# Designing a minibinder for an Acidobacteriaceae cytochrome c domain-containing protein

The target is a cytochrome c domain-containing protein from Acidobacteriaceae.

Target sequence: MDEVKHRNRKTIVLHPMYALLAASILLPGCRSSPPLTPRQALGQHLYNVRCEHCHGENDLALKPAPPDIRGVLVRAKLPDGEPATDLEVRRIVLSGKGKMPSFAGRFTEPQMQALLAYLHSDTD

Starting binder sequence: MEREILRRISRKFPGMDAILEIFELLDETDDEELKLRFLRRMENAPDEEALWRIIREFRREISQ

Structure prediction before any mutation:
């Protein structure tokens, strides 16, 4: 996520051969993430600031590593075998489970709905 | 770096409420020098009471 590199692209003044490679690169649009709705985008932000520290980057080096749960509500079951439903995810987030602390009081209702909306997005 | 200091804080103070608050504070600012200064202070806190005083000070700095 390094914006400075875009400003250094003037060095590509260089070669006709890169025009052919640029044609190959014309597919970046196909590889872009699907656009999130505004609600899903808020949910992604909340996931990144509140969940990803453990469920992605595992910043605390927990063992076992918490599973990546992006898109988990597209599936029939959560990693623990429980049904993958809004109610079950909400229950786990608000009550905690094992080493996962309770997040009660850390989400407003609109924020919880945004998180759930993001977990329904399939951005694989 | 931040992650290594966070891991040391977490081992020294295993309560999850503090680490969750620290995560939120680190995400509310882009001031890298401020974050490292407070993380180092938290790492060196002599007890949990001192840790929470530093956390509250960090929040005041960000809110100003």
């Amino acid at each position: 996520m390094d914006e400075v590199k875009h400003r250094n692209r003037k060095t590509i003044v260089l070669h006709p051969m890169y025009a052919l490679l640029a044609a190959s690169i014309l597919l970046p649009g196909c590889r872009s993430s699907p656009p999130l709705t505004p609600r899903q985008a808020l949910g992604q932000h909340l996931y990144n600031v509140r969940c990803e520290h453990c469920h992605g980057e595992n910043d605390l080096a927990l063992k076992p590593a918490p599973p990546d749960i992006r898109g988990v509500l597209v599936r029939a079951k959560l990693p623990d075998g429980e049904p993958a439903t809004d109610l079950e995810v909400r229950r786990i987030v608000l009550s905690g489970k094992g080493k996962m602390p309770s997040f009660a009081g850390r989400f407003t209702e609109p924020q919880m709905q945004a998180l759930l909306a993001y977990l329904h997005s399939d951005t694989d | 770096m931040e992650r290594e200091i966070l891991r040391r804080i977490s081992r020294k103070f295993p309560g999850m409420d503090a680490i969750l608050e620290i995560f939120e504070l680190l995400d509310e600012t882009d001031d890298e020098e401020l974050k490292l200064r407070f993380l180092r202070r938290m790492e060196n806190a002599p007890d949990e009471e001192a840790l929470w005083r530093i956390i509250r000070e960090f929040r005041r700095e960000i809110s100003q």

All structures and binding outcomes here are a model's predictions, not measurements.

## 1. What happens when the binder takes Arg3 to Lys, Glu21 to Arg and Phe23 to Tyr?

Result: The mutant is about as likely to bind, by the model, so the starting design remains the reference. On the first helix, Lys3 preserves the salt bridges to the target's Glu57 and Asp59. On the second, Arg21 gives up the bridge to target Arg106. Tyr23 still rests on target His53 but trades packing on Asp59 and Leu60 for a hydrogen bond to Asp59. Gains and losses may cancel.

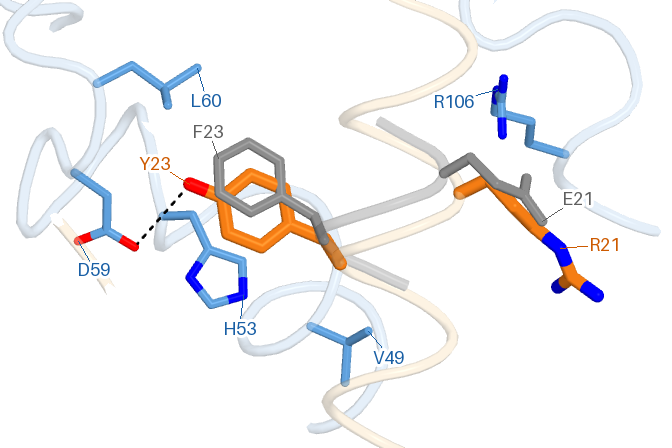
Phe23 to Tyr and Glu21 to Arg, with old side chains gray, new ones orange, and target residues including His53, Asp59 and Arg106 blue. In every panel, a dashed line is a polar contact in that particular model; the text counts only contacts that most of the models share.

## 2. How does the binder fare with Arg7 to Met, Leu20 to Ile and Phe23 to Glu?

Result: The combination is computed to be highly unfavorable, and the model cannot place the mutant reliably. In the reference, Arg7 hydrogen-bonds to the backbone of target Asp59, and Leu20 lies against target Pro101, Phe103 and Arg106. Glu23 would put a negative charge beside the target's acidic Asp59 and nonpolar Leu60, a plausible liability.

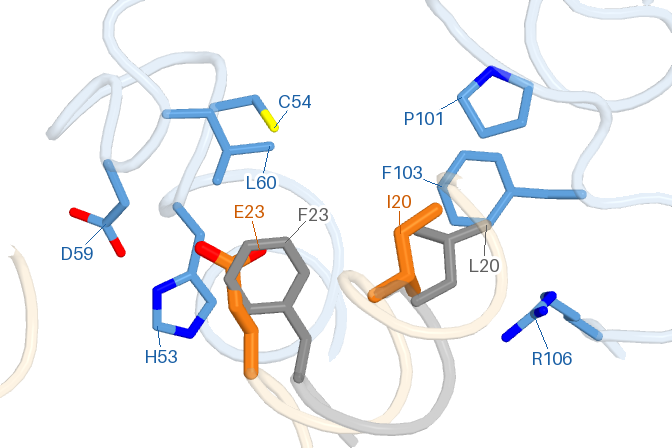
Leu20 to Ile and Phe23 to Glu, near target His53, Asp59, Leu60 and Phe103.

## 3. What about Arg3 to Gln, Arg7 to Glu and Phe23 to Leu?

Result: This mutant is less likely to bind, by the model, and its position is uncertain. Gln3 cannot form the salt bridges to target Glu57 and Asp59, while Leu23 removes the ring lying on target His53. The separate effect of reversing the charge at position 7 is unknown.

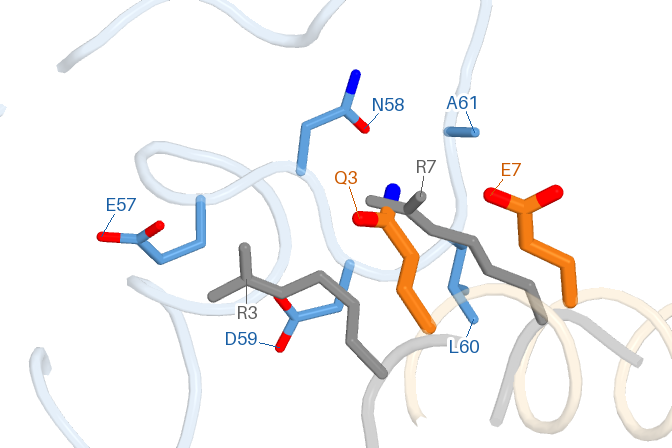
Arg7 to Glu and Arg3 to Gln, beside target Glu57 through Ala61.

## 4. What follows from Phe23 to Trp and Glu24 to Asn?

Result: The pair is computed to be unfavorable, with no dependable binding arrangement. Tryptophan may be too bulky for the space by target His53, Asp59 and Leu60. Asn24 also removes a negative charge near target Arg50, although Glu24 only grazes that residue.

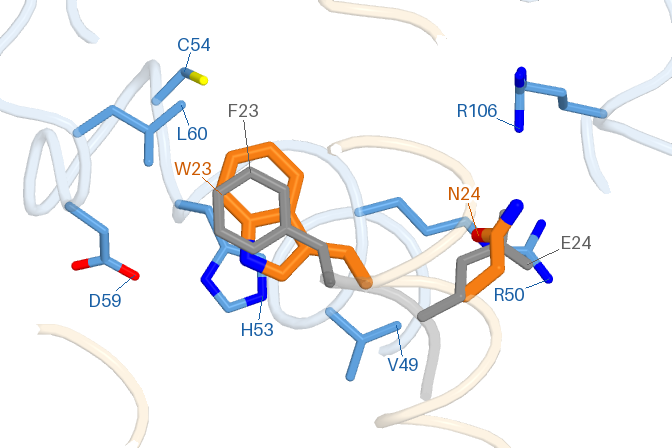
Phe23 to Trp and Glu24 to Asn, near target Arg50, His53 and Asp59.

## 5. How do Ser10 to Pro, Leu20 to Met and Ile54 to Val play out?

Result: By the model, binding becomes less likely, and no clear placement emerges. Proline lacks a backbone NH and may distort the first helix, where Ser10 brushes target Leu60. Met20 alters the side chain facing target Pro101 and Phe103. Ile54, on the fourth helix, has no lasting target contact to lose.

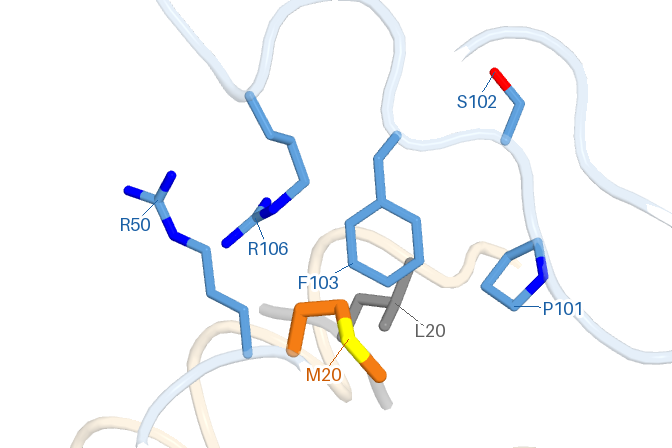
Leu20 to Met, near target Pro101, Phe103 and Arg106.

## 6. What comes of Asp17 to Asn, Ile19 to Met and Glu24 to Asp?

Result: These second-helix changes are computed to be favorable, and the mutant becomes the reference. Asp24 forms salt bridges with target Arg50 and Arg106, suggesting that the shorter acid positions its charge well. Met19 keeps the packing on target Leu60, which binder Ser10 and Met16 now join. Asn17, like its predecessor, only skims target Arg106.

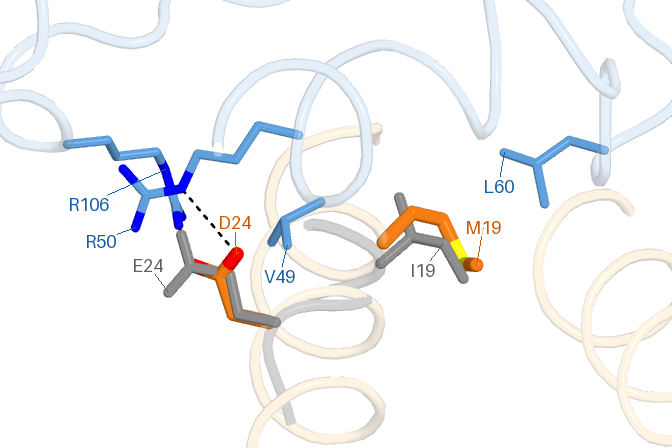
Glu24 to Asp and Ile19 to Met, with target Arg50, Leu60 and Arg106.

## 7. What is the effect of Ser10 to Ala and Phe23 to Leu?

Result: The mutant is less likely to bind than the new reference, by the model. Ala10 still meets target Leu60, but Leu23 retains only target His53, losing Asp59 and Leu60. The smaller side chain probably fills this space less well, even though binder Arg7 gains a hydrogen bond to the backbone of target Asn58.

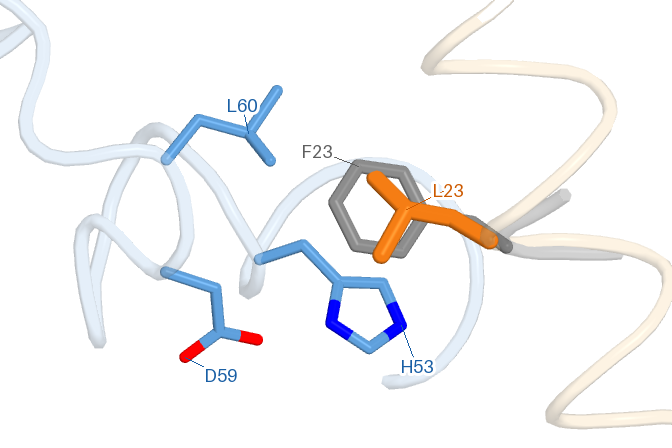
Phe23 to Leu, with target His53, Asp59 and Leu60.

## 8. Where do Arg3 to Glu, Glu21 to Asn and Asp24 to Glu lead?

Result: Together they are computed to be very unfavorable, leaving the binder's placement unresolved. All three alter residues that form salt bridges. Glu3 would probably repel target Glu57 and Asp59, Asn21 offers no charge to target Arg106, and Glu24 lengthens the acid paired with target Arg50 and Arg106.

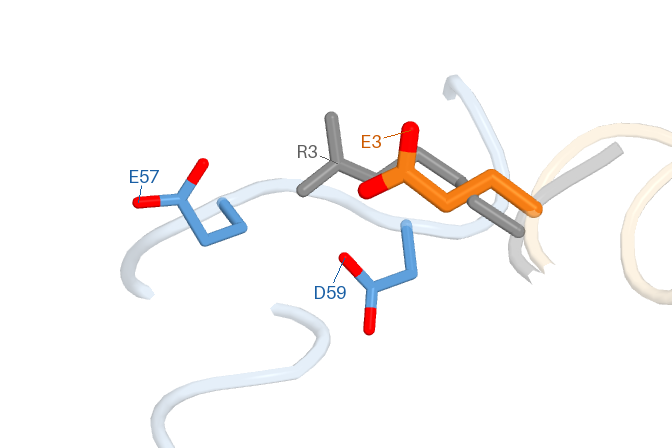
Arg3 to Glu, beside target Glu57 and Asp59.

## 9. What if the changes are Ser10 to Glu, Phe23 to Glu and Asp24 to Arg?

Result: Binding is far less likely, by the model, and the predicted arrangement is unreliable. Glu10 and Glu23 would bring charges up against the target's nonpolar Leu60, while Arg24 would face the like charges of target Arg50 and Arg106. Any of these mismatches could contribute.

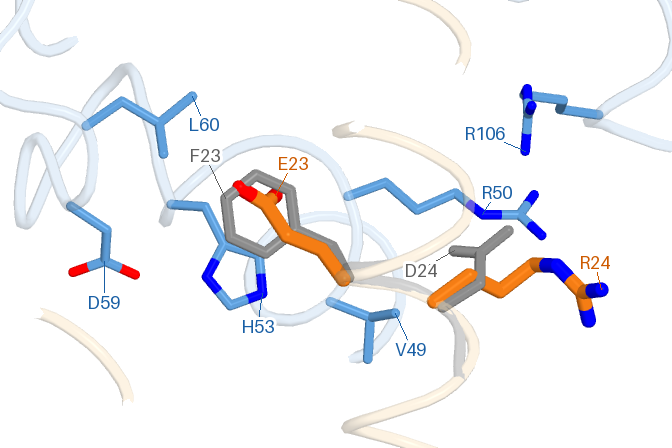
Phe23 to Glu and Asp24 to Arg, with the mutant laid onto the reference's pose near target Arg50, His53 and Arg106.

## 10. How does the binder respond to Leu6 to Trp, Ser10 to Tyr and Glu21 to Asp?

Result: The mutant is more likely to bind, by the model, and takes over as the reference. Whereas Leu6 hardly reaches target Leu60, Trp6 lies against target His53 and Asp59. Tyr10 covers target Leu60 and Leu62, and Asp21 keeps the bridge to target Arg106.

Elsewhere, binder Asp27 moves its hydrogen bond from target His53 to His45, Asp24 loses target Arg106, and Phe23 loses target Asp59. The surface buried by the new rings may outweigh those losses.

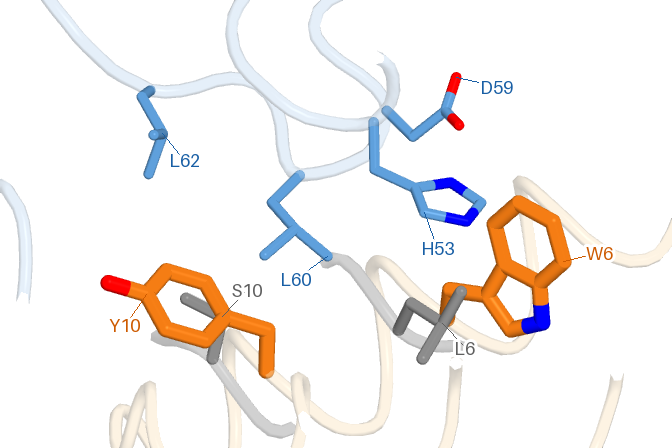
Leu6 to Trp and Ser10 to Tyr, with target His53, Asp59, Leu60 and Leu62.

## 11. What do Asp24 to Glu and Ser63 to Ala do?

Result: The model computes the pair to be unfavorable. Yet Glu24 bridges both target Arg50 and Arg106, where Asp24 reaches only Arg50. Position 63, on the fourth helix, stays clear of the target. Binder Arg7 stops packing on target Asp59, but the contacts do not readily explain the decline.

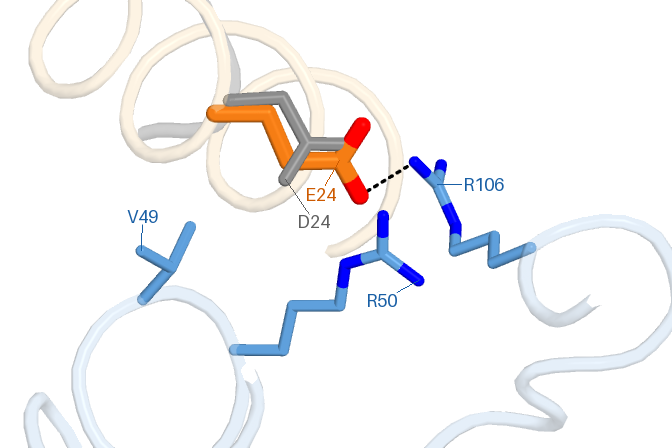
Asp24 to Glu, near target Val49, Arg50 and Arg106.

## 12. What happens with Tyr10 to Glu, Leu20 to Tyr and Phe23 to Asn?

Result: This mutant is much less likely to bind, by the model, and sits differently on the target. Glu10 and Asn23 make no sustained contact, where the rings they replace cover target His53, Leu60 and Leu62. Tyr20 meets target Leu60 and Pro101 but leaves Phe103 and Arg106. Losing so much packing probably unseats the binder.

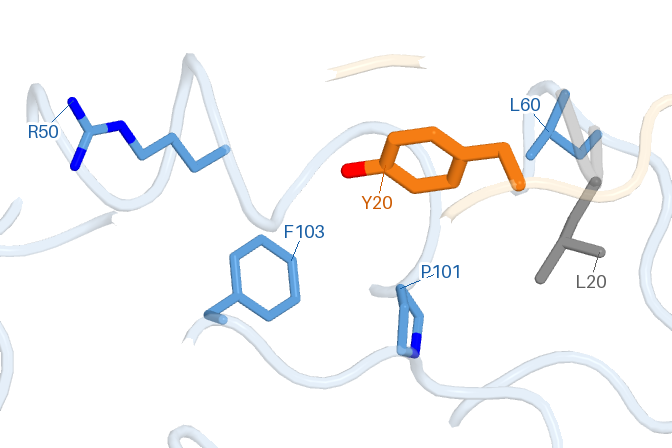
Leu20 to Tyr, with the old binder laid onto the new pose near target Leu60, Pro101 and Phe103.

## 13. How about Arg7 to Ser, Leu20 to Gln and Phe23 to Tyr?

Result: The set is computed to be strongly unfavorable, and the model settles on no trustworthy arrangement. Ser7 is probably too short to reproduce arginine's contacts along target Asn58 through Ala61. Gln20 puts a polar group by target Pro101 and Phe103. Tyr23 is tolerated in mutant 1, so the other changes look more suspect.

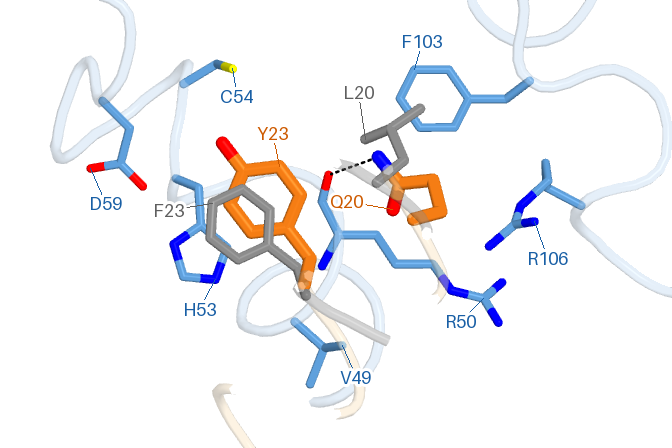
Leu20 to Gln and Phe23 to Tyr, near target His53, Asp59 and Phe103.

## 14. What do Arg7 to Glu and Gly15 to Ser bring?

Result: They are computed to be favorable, making this mutant the reference. Glu7 gives up much of arginine's contact but packs on target Ala61, and its backbone hydrogen-bonds to that of target Asp59. Ser15, in a loop, stays off the target. Binder Asp24 regains target Arg106, while Arg3 loses its bridge to target Glu57 and Phe23 leaves target Leu60.

The contacts give no clear reason for the gain. Glu7 also appears in the unfavorable mutant 3, so its value may depend on its neighbors.

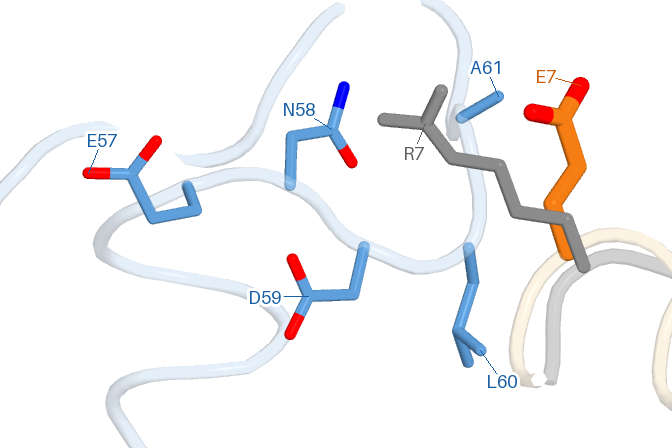
Arg7 to Glu, beside target Asp59, Leu60 and Ala61.

## 15. What is the outcome of Trp6 to Leu, Asn17 to Asp and Asp24 to Glu?

Result: The model makes binding far less likely. Leu6 only brushes target Asp59, where Trp6 packs, and binder Glu7 and Asp27 lose their hydrogen bonds to target Asp59 and His45. Asp17 upgrades a hydrogen bond with target Arg106 to a salt bridge, and Glu24 keeps its bridges. Extra charge pairing apparently cannot compensate for the losses.

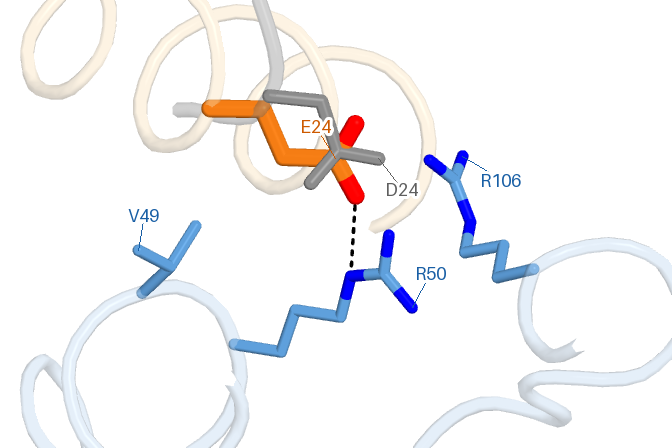
Asp24 to Glu, with target Val49, Arg50 and Arg106.

## 16. How does a mutant with Arg3 to Phe, Asn17 to Arg and Leu20 to Met compare?

Result: It is less likely to bind, by the model. Phe3 touches target Asp59 but cannot form a salt bridge, and Arg17 replaces a hydrogen bond to target Arg106 with a nearby like charge. Met20 preserves leucine's contacts, so the charge changes are the likelier cause.

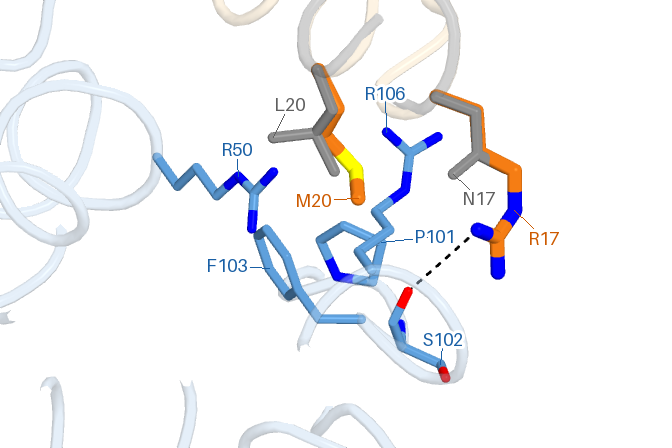
Leu20 to Met and Asn17 to Arg, near target Pro101, Phe103 and Arg106.

## 17. What results from Glu28 to Gln and Ser63 to Ala?

Result: The pair is computed to be roughly neutral, and the reference stands. Neither position holds a target contact before or after. If Ala63 is harmless, Glu24 becomes the more probable cause of the decline in mutant 11.

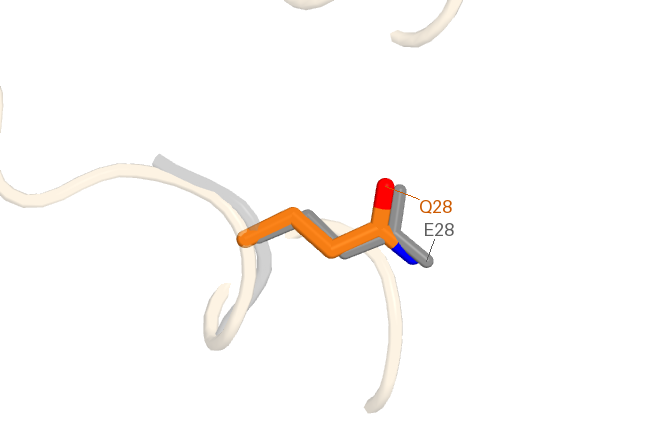
Glu28 to Gln, with no target residue close enough to be drawn.

## 18. What follows Leu20 to Phe, Asp21 to Glu and Asp27 to Glu?

Result: Enlarging these side chains is computed to be highly unfavorable. Phe20 and Glu21 keep their predecessors' target partners. Glu27 still touches target His45 and Val49 but loses the hydrogen bond to His45, and binder Glu7 loses its backbone bond to target Asp59. The added bulk may shift the binder slightly out of register.

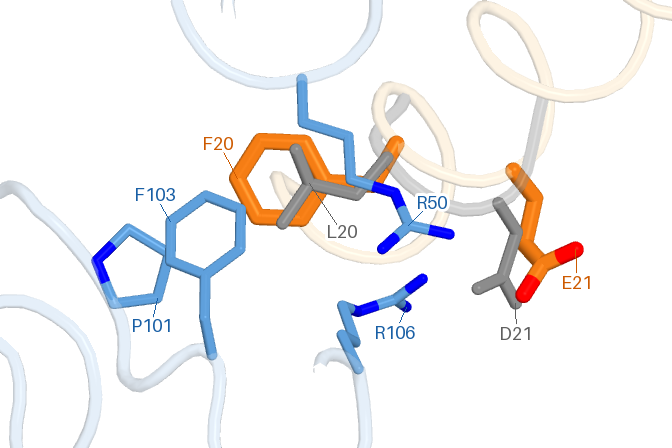
Leu20 to Phe and Asp21 to Glu, near target Pro101, Phe103 and Arg106.

## 19. How do Glu7 to Arg, Asp24 to Glu and Ser63 to Ala work out?

Result: By the model, the mutant is less likely to bind, so the reference stays. Arg7 recovers its broad contact with target Asn58 through Ala61, Glu24 retains the bridges to target Arg50 and Arg106, and Ala63 remains outside the interface. These contacts do not explain the drop. Arg7 need not be responsible, since the other two changes are also unfavorable together in mutant 11.

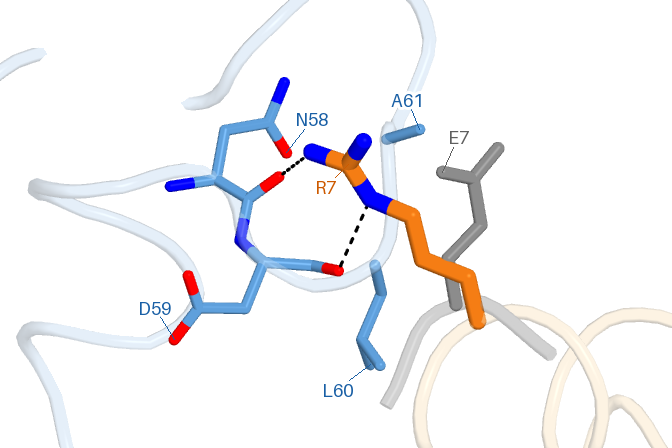
Glu7 to Arg, beside target Asn58, Asp59, Leu60 and Ala61.

## What this target wants from a binder

The best design is mutant 14, which also carries the changes from mutants 6 and 10. By the model, it is far more likely to bind than the starting design, and its interface is predicted with confidence.

Final binder sequence: MEREIWERIYRKFPSMNAMLDIFDLLDETDDEELKLRFLRRMENAPDEEALWRIIREFRREISQ

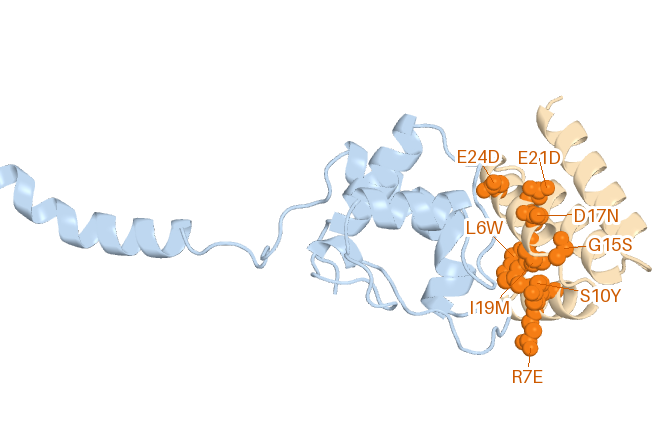
The final complex, with the target pale blue, the binder pale orange, and side chains that differ from the start as orange spheres.

Because the changes come in groups, individual preferences are inferences. Along the target's Glu57 to Leu62 stretch, the predictions favor a positive residue at binder position 3 and large rings at 6 and 10, with Met16 and Met19 helping to cover target Leu60. Glu7 suits this setting when accompanied by Ser15.

On the binder's second helix, they favor Leu20 against target Pro101 and Phe103, and Phe23 against target His53. Short acids at 21 and 24 pair with target Arg106, with Asp24 also reaching Arg50. Asn17 hydrogen-bonds to target Arg106, and Asp27 to target His45.

The predictions argue against acids at binder positions 3, 10 and 23, arginine at 17 or 24, and polar or bulky replacements for Leu20. They also disfavor lengthening Asp24 to Glu, even when its salt bridges survive.